# Nanobody design against Kocuria TnpV

## Sequences and site

Target, the TnpV protein from Kocuria (possibly one domain of it): MNTYGKTAQQNWMTLAPSAYQQIENPEQHFTMLGQDAMAQVQQLQTQIAGPDPMDEGYLQKVGRLQAAKNQAEEVVRENLLTPPRESWETTEEPEEETDETFQAIQAMHRAALELEDETDRA

Starting nanobody (VHH): QVQLVESGGGLVQAGGSLRLSCAASGFTISGYPVYWYRQAPGKEREWVAAIKGILGITEYADSVKGRFTISRDNAKNTVYLQMNSLKPEDTAVYYCYVKSGGDYWGQGTQVTVSA

Predicted structure:
Amino acid sequence: MNTYGKTAQQNWMTLAPSAYQQIENPEQHFTMLGQDAMAQVQQLQTQIAGPDPMDEGYLQKVGRLQAAKNQAEEVVRENLLTPPRESWETTEEPEEETDETFQAIQAMHRAALELEDETDRA
Amino acid sequence: QVQLVESGGGLVQAGGSLRLSCAASGFTISGYPVYWYRQAPGKEREWVAAIKGILGITEYADSVKGRFTISRDNAKNTVYLQMNSLKPEDTAVYYCYVKSGGDYWGQGTQVTVSA
Repeated sequence: MNTYGKTAQQNWMTLAPSAYQQIENPEQHFTMLGQDAMAQVQQLQTQIAGPDPMDEGYLQKVGRLQAAKNQAEEVVRENLLTPPRESWETTEEPEEETDETFQAIQAMHRAALELEDETDRA
Repeated sequence: QVQLVESGGGLVQAGGSLRLSCAASGFTISGYPVYWYRQAPGKEREWVAAIKGILGITEYADSVKGRFTISRDNAKNTVYLQMNSLKPEDTAVYYCYVKSGGDYWGQGTQVTVSA
């Protein structure tokens, strides 16, 4: 189980113990979730970083890719590695995200879906 | 413009079945965590089931496990909730919810289970 899977398992045990108890095989469940999260971080990092700028130096590229990875990990942690809230009050308002973040997440999921279809057909 | 539209609710007798649909537009639903919630009058909105990740990992609340099945059709950009062996306590408005860096809710579909 990778670090993403271990983090998710701890989050379920702490934040959603009832949902955790209903998972038949927790080790397998969080191993799969961790693998999915790692793949999504790599794809989202690519979408956030975009194509290489002209005249970019080596250290500038390393810094841009690391910043993109940090942003991708934050998104994936919130989306995949955090359990659902067990209940919501009717007066709570939904959070909004920036258009740029939304577009990056959309591009990642579209690319992942296309890759999944090709793999399933092979 | 993200949109979620639930359908398939209605009136059914105890022991009956219904299939709810959550059709997504403005985004590709595959890979997202997609949740069903329900809210009975005077109660908080409670979690029912989830399908998440590209692998389609499913999770269920204790009260519905073994009776409800969540599934996803990526070609139709739709998530389903098959509800079997319905009980009066399943009476609620059922909401589709997607987490995508923000919170996106459908408008809900009424399910009423008569004794």

The site combines several target helices with a loop running from L81 to T90. The nanobody's CDR1 lies against target F102, Q106 and H109, CDR2 covers W12 and the stretch from H29 to D36, and CDR3 reaches E78 and N79. Framework residues hold the target loop around W88.

All structures and binding outcomes here come from prediction, and none is measured. Numbering is sequential along each chain and follows no antibody scheme. Every replacement is in the binder, and each variant is built on and compared with the template, the best design so far.

## CDR2 and CDR3

K52E/S100P comes out behind the starting design in the prediction. In the template, K52 of CDR2 only grazes target W12 and P84, while S100 of CDR3 sits loosely near target N79, E97, F102 and I105. The variant cannot be placed reliably on the target, so its contacts are unknown. Reversing a charge near an acidic target could be costly, and proline restricts the backbone, but this pair does not separate the two effects.

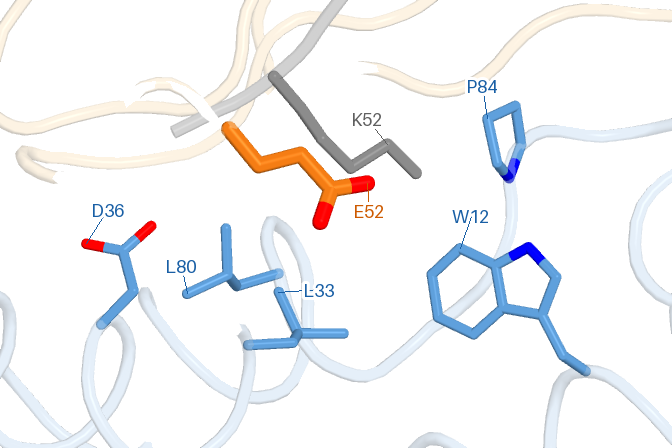
K52E beside target W12, L33, D36, L80 and P84, with the old side chain in gray, the new one in orange and target residues in blue. Here and below, any dashes link polar atoms that lie close in one sampled model; a bond that most other predictions lack is treated as absent in the text.

I57E/G101E is predicted to be deleterious. Binder I57 in CDR2 normally rests on target H29, M32 and L33, and the backbone of G101 in CDR3 hydrogen-bonds to target N79. No dependable model of the complex emerges with the glutamates. One would put a charge on a largely nonpolar patch and the other would lie near the target's acidic E97, D99 and E100, so either could be responsible.

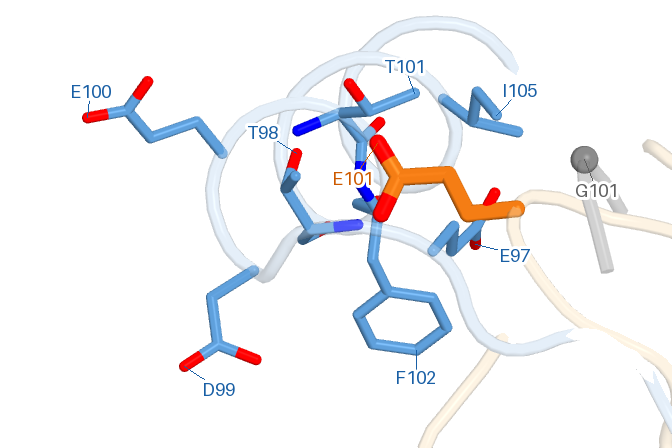
G101E, overlaid on the template's pose, with target E97 through F102 and I105.

With G53R, the design falls behind in the prediction. This CDR2 glycine lies close to target D36, Q40 and L80 while making little contact. Arginine might seem a good partner for D36, but the binding arrangement becomes uncertain. The loop may lack room for a side chain here, or may need a backbone shape that glycine adopts most easily.

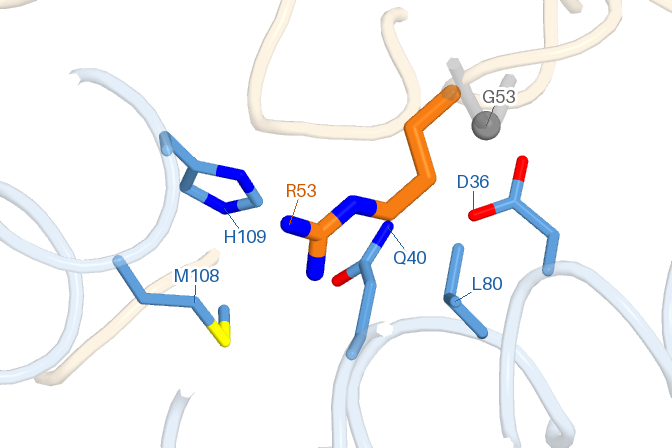
G53R, overlaid on the template's pose, among target D36, Q40, L80, M108 and H109.

## Contacts with the H29 and F102 helices

I57T is predicted to be neutral. The smaller, more polar threonine still touches target H29 but no longer reaches M32 or L33. Nearby, binder L55 gains contact with target D36, while binder F27 and W47 lose their packing against target Q106 and A19, respectively. The full isoleucine contact appears dispensable, and the template keeps I57.

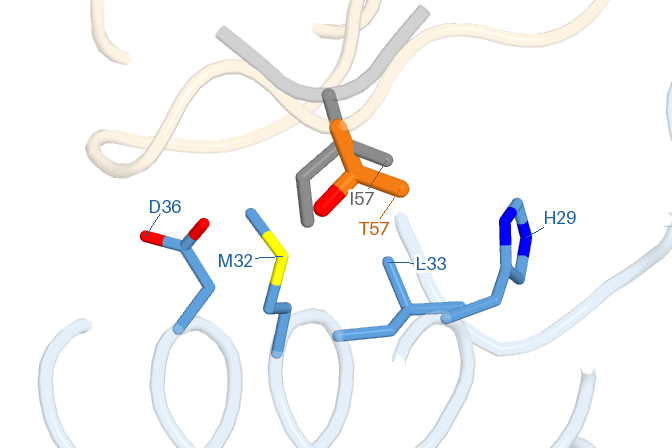
I57T next to target H29, M32, L33 and D36.

F27Q, in CDR1, comes out level in the prediction. The phenylalanine lies against target F102 and Q106, whereas glutamine finds no lasting partner. Binder V2 also parts from F102, and binder T28 and Y32 give up a backbone hydrogen bond and a packing contact with Q106. Binder L55 again picks up target D36. That so much can go without a clear cost suggests this edge of the interface contributes little.

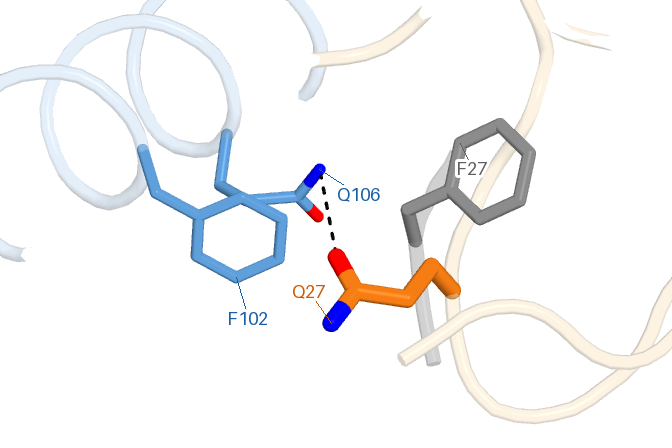
F27Q with target F102 and Q106.

The prediction puts I57S/E59K behind the template. Besides removing the bulk of I57, it reverses the charge of CDR2's E59, which lies against target W12 and H29 and hydrogen-bonds to H29. The variant's position on the target is unresolved. Since threonine is tolerated at 57, suspicion falls on the lysine, but serine is smaller still and neither replacement is isolated.

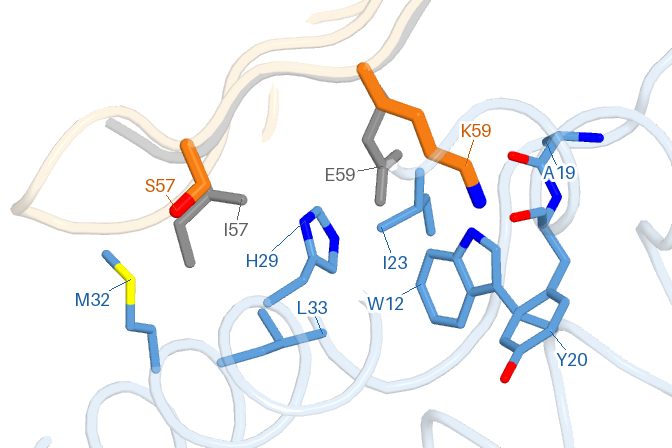
I57S/E59K, overlaid on the template's pose, with target W12, A19, Y20, I23, H29, M32 and L33.

S100P alone is neutral in the prediction and is not retained. The proline ring settles against target F102, which serine only brushes, and the backbone of binder G31 gains a hydrogen bond to target Q40. In exchange, binder Y32 loses its hold on target Q106, and binder I54 leaves target A112. Because proline is tolerated by itself, K52E is the likelier source of the earlier pair's setback.

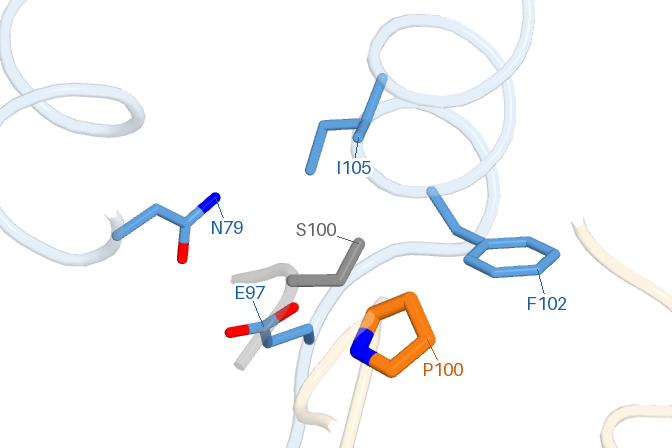
S100P near target N79, E97, F102 and I105.

## The CDR2 tip and CDR1

I54L comes out ahead in the prediction and becomes the template. At the tip of CDR2, both residues hydrogen-bond through the backbone to target D36 and pack against target A112. The unchanged contacts do not explain the gain. Leucine branches farther from the backbone than isoleucine and may suit the turn better.

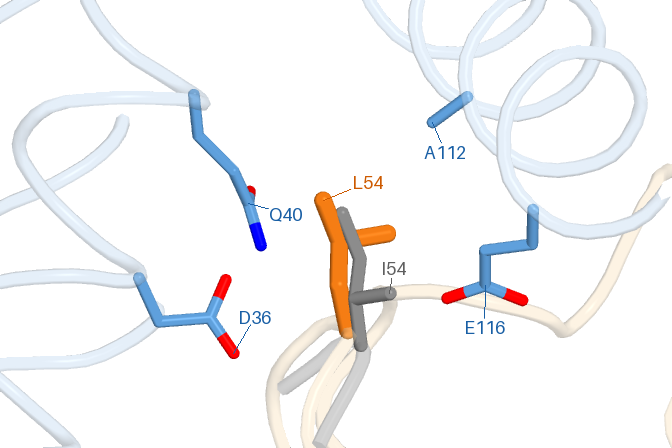
I54L with target D36, Q40, A112 and E116.

For S30T, in CDR1, the predicted effect is neutral. Serine in the current template makes a backbone hydrogen bond to target H109. Threonine preserves it and, with its extra methyl group, also touches target L113. This small addition brings no clear benefit, so S30 stays.

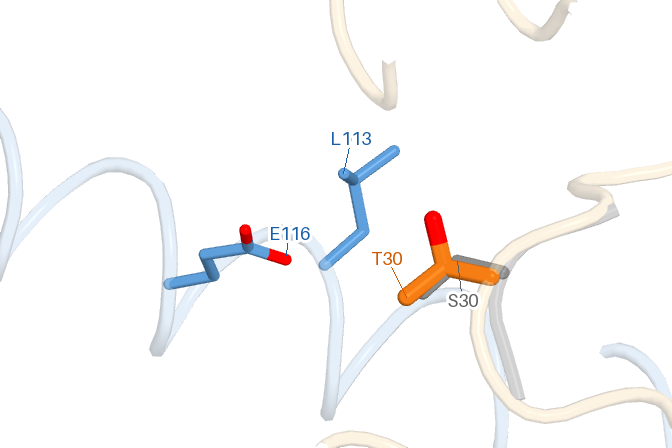
S30T beside target L113 and E116.

G31N is predicted to be deleterious. This CDR1 glycine sits just within reach of target Q40, L80 and H109, and asparagine keeps only a glancing contact with Q40. Other contacts disappear too: the bond from binder S30 to target H109, the packing of binder Y32 on target I105, and the hydrogen bond from framework Y37 to target W88. A side chain here probably shifts CDR1 without supplying a useful interaction in return.

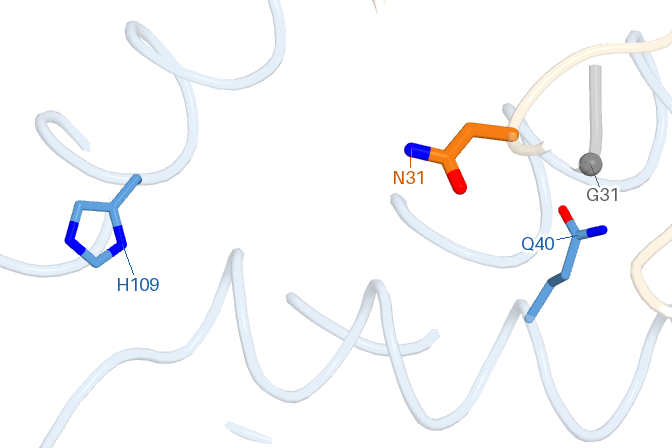
G31N with target Q40 and H109.

F27I finishes even with the template in the prediction and is not carried forward. In this background the phenylalanine contacts only target Q106, while isoleucine reaches both Q106 and F102. With aromatic, aliphatic and polar residues all faring similarly, position 27 appears permissive.

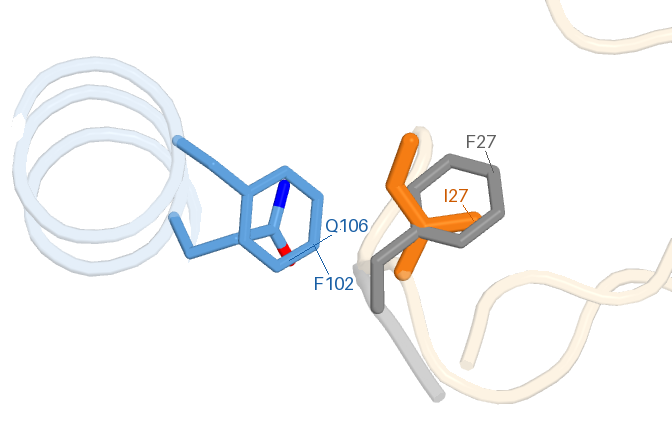
F27I against target F102 and Q106.

Y32I/P33Q, a double replacement in CDR1, is predicted to be beneficial, and both changes join I54L in the template. Binder Y32 covers target I105 and H109, of which isoleucine retains only H109. Binder P33 simply rests on target N79, whereas glutamine keeps that contact, extends to L80 and hydrogen-bonds to the N79 backbone. Binder K52 meanwhile loses target L33, and binder L54 loses target A112. The glutamine amide offers a plausible explanation, since proline cannot donate a hydrogen bond, but the gain can be assigned only to the pair.

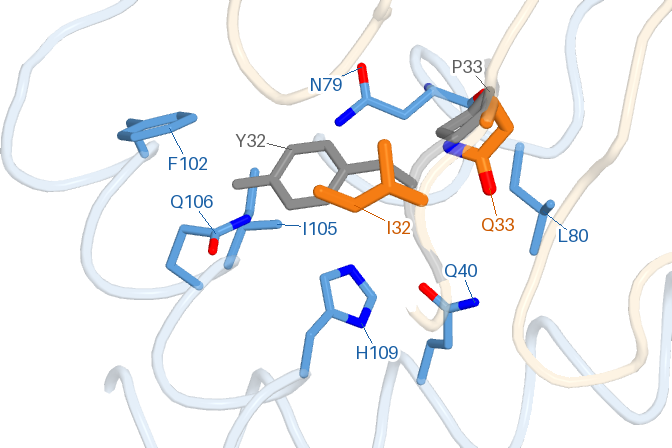
Y32I/P33Q with target Q40, N79, L80, F102, I105, Q106 and H109.

## CDR2 between W12 and L80

I57L is predicted to be neutral. Leucine covers the same target residues as isoleucine, H29, M32 and L33. Binder K52 gains packing against target W12 and binder E59 a hydrogen bond to it, while binder L54 loses contact with target Q40. The patch seems to accept either shape, and I57 remains.

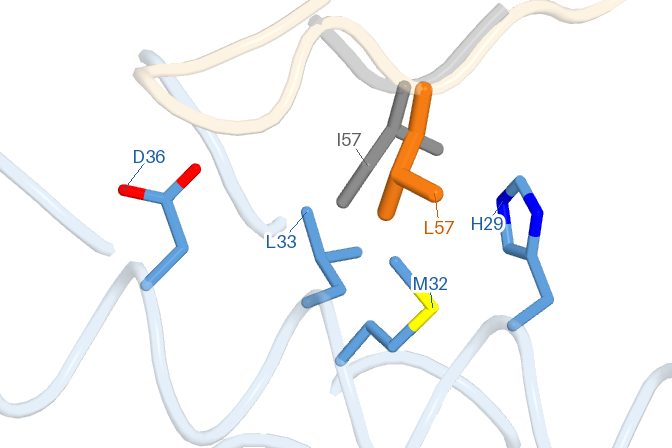
I57L next to target H29, M32, L33 and D36.

G53E comes out far behind in the prediction. Where glycine sits lightly against target D36, Q40 and L80, glutamate would bring both bulk and a negative charge close to D36, and no trustworthy complex is obtained. Repulsion may contribute, but arginine also does poorly here, which points to a cause beyond the sign of the charge.

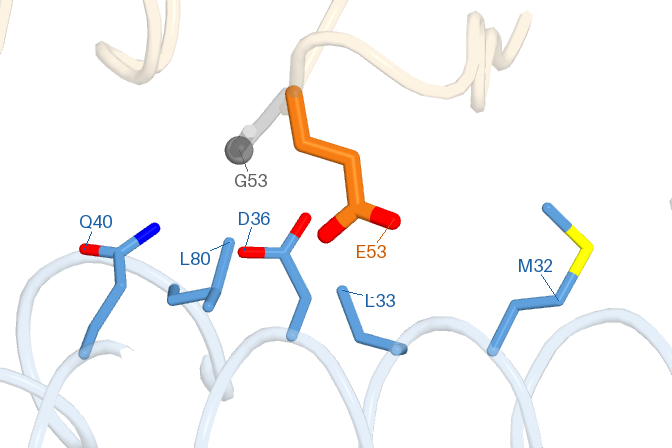
G53E, overlaid on the template's pose, among target M32, L33, D36, Q40 and L80.

G53S is predicted to be strongly deleterious. Even this small, uncharged side chain, facing target D36, Q40 and L80, leaves the binder without a well-defined position. The simplest reading of all three replacements is that the site needs glycine itself, for its minimal size, its backbone freedom or both.

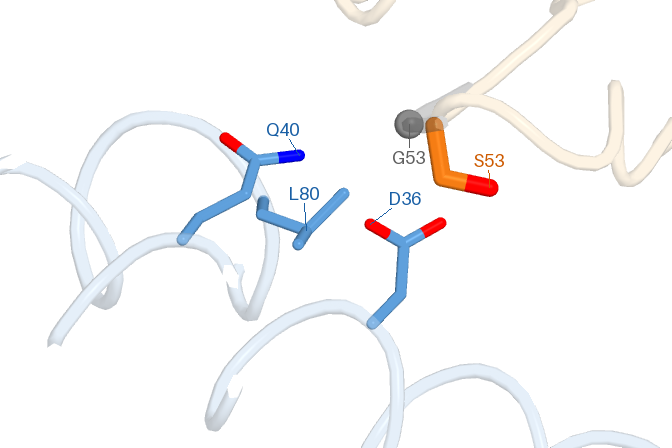
G53S, overlaid on the template's pose, with target D36, Q40 and L80.

K52I comes out far ahead in the prediction and is carried forward. In the template, the lysine lies along target L80 and hydrogen-bonds to its backbone. Isoleucine instead packs against target W12. Binder Q33 now adds hydrogen bonds to the backbones of target L80 and T82, and binder L54 gains packing against target D36. The losses are Q33's packing on target N79, framework W47's contact with target P84 and framework D62's hydrogen bond to target Q22. A likely explanation is that isoleucine removes a charge from nonpolar surroundings and frees the L80 backbone for Q33. That would also fit the poor showing of the variant with glutamate at 52.

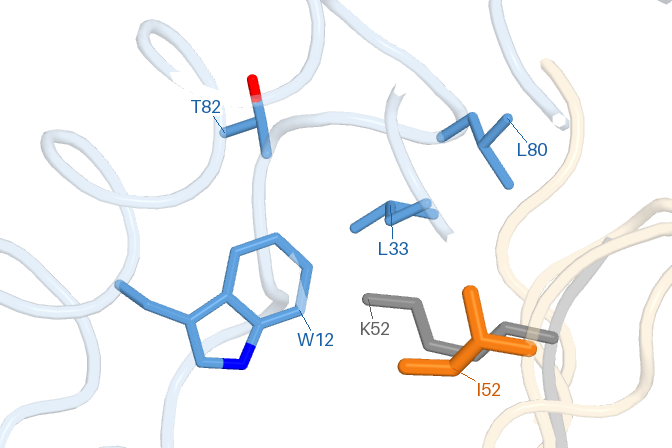
K52I among target W12, L33, L80 and T82.

## The resulting complex

The best design overall is Y32I/P33Q/K52I/I54L. It comes out far ahead of the start in the prediction, and its interface is modelled with confidence.

Final sequence: QVQLVESGGGLVQAGGSLRLSCAASGFTISGIQVYWYRQAPGKEREWVAAIIGLLGITEYADSVKGRFTISRDNAKNTVYLQMNSLKPEDTAVYYCYVKSGGDYWGQGTQVTVSA

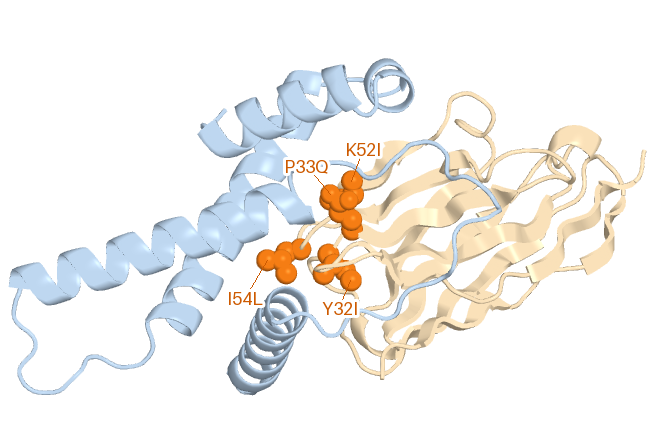
The whole final complex, with the target in pale blue, the binder in pale orange and the side chains that differ from the start as orange spheres.

## What the target wants

The predictions favor a hydrophobic side chain at binder 52 against target W12, alongside a glutamine at binder 33 that hydrogen-bonds to the backbone of target N79, L80 and T82. The support for Q33 comes with I32 also present. In CDR2 they favor glycine at 53 and leucine over isoleucine at 54, with the backbones of 54 and 55 bonding to target D36. Binder 57 accepts isoleucine, leucine or threonine against the H29 helix, and E59 beside it hydrogen-bonds to target W12 and H29.

The rest of the modelled interface rests largely on residues that are never varied, so their importance is inferred from contacts alone. Binder Y37, R45 and W47 hydrogen-bond to the target loop from R85 to W88, binder Y37, Y97 and W105 pack around W88, and binder K99 forms a salt bridge with target E78.

The clearest thing to avoid is a side chain at binder 53. The predictions also disfavor asparagine at 31 and, less certainly, charge at 52. Glutamate at 57 or 101 and lysine at 59, or serine at 57, are suspect only as members of pairs. The replacements tried singly at binder 27, 30 and 100, along the target's F102 helix, leave predicted binding about the same even when they add contacts.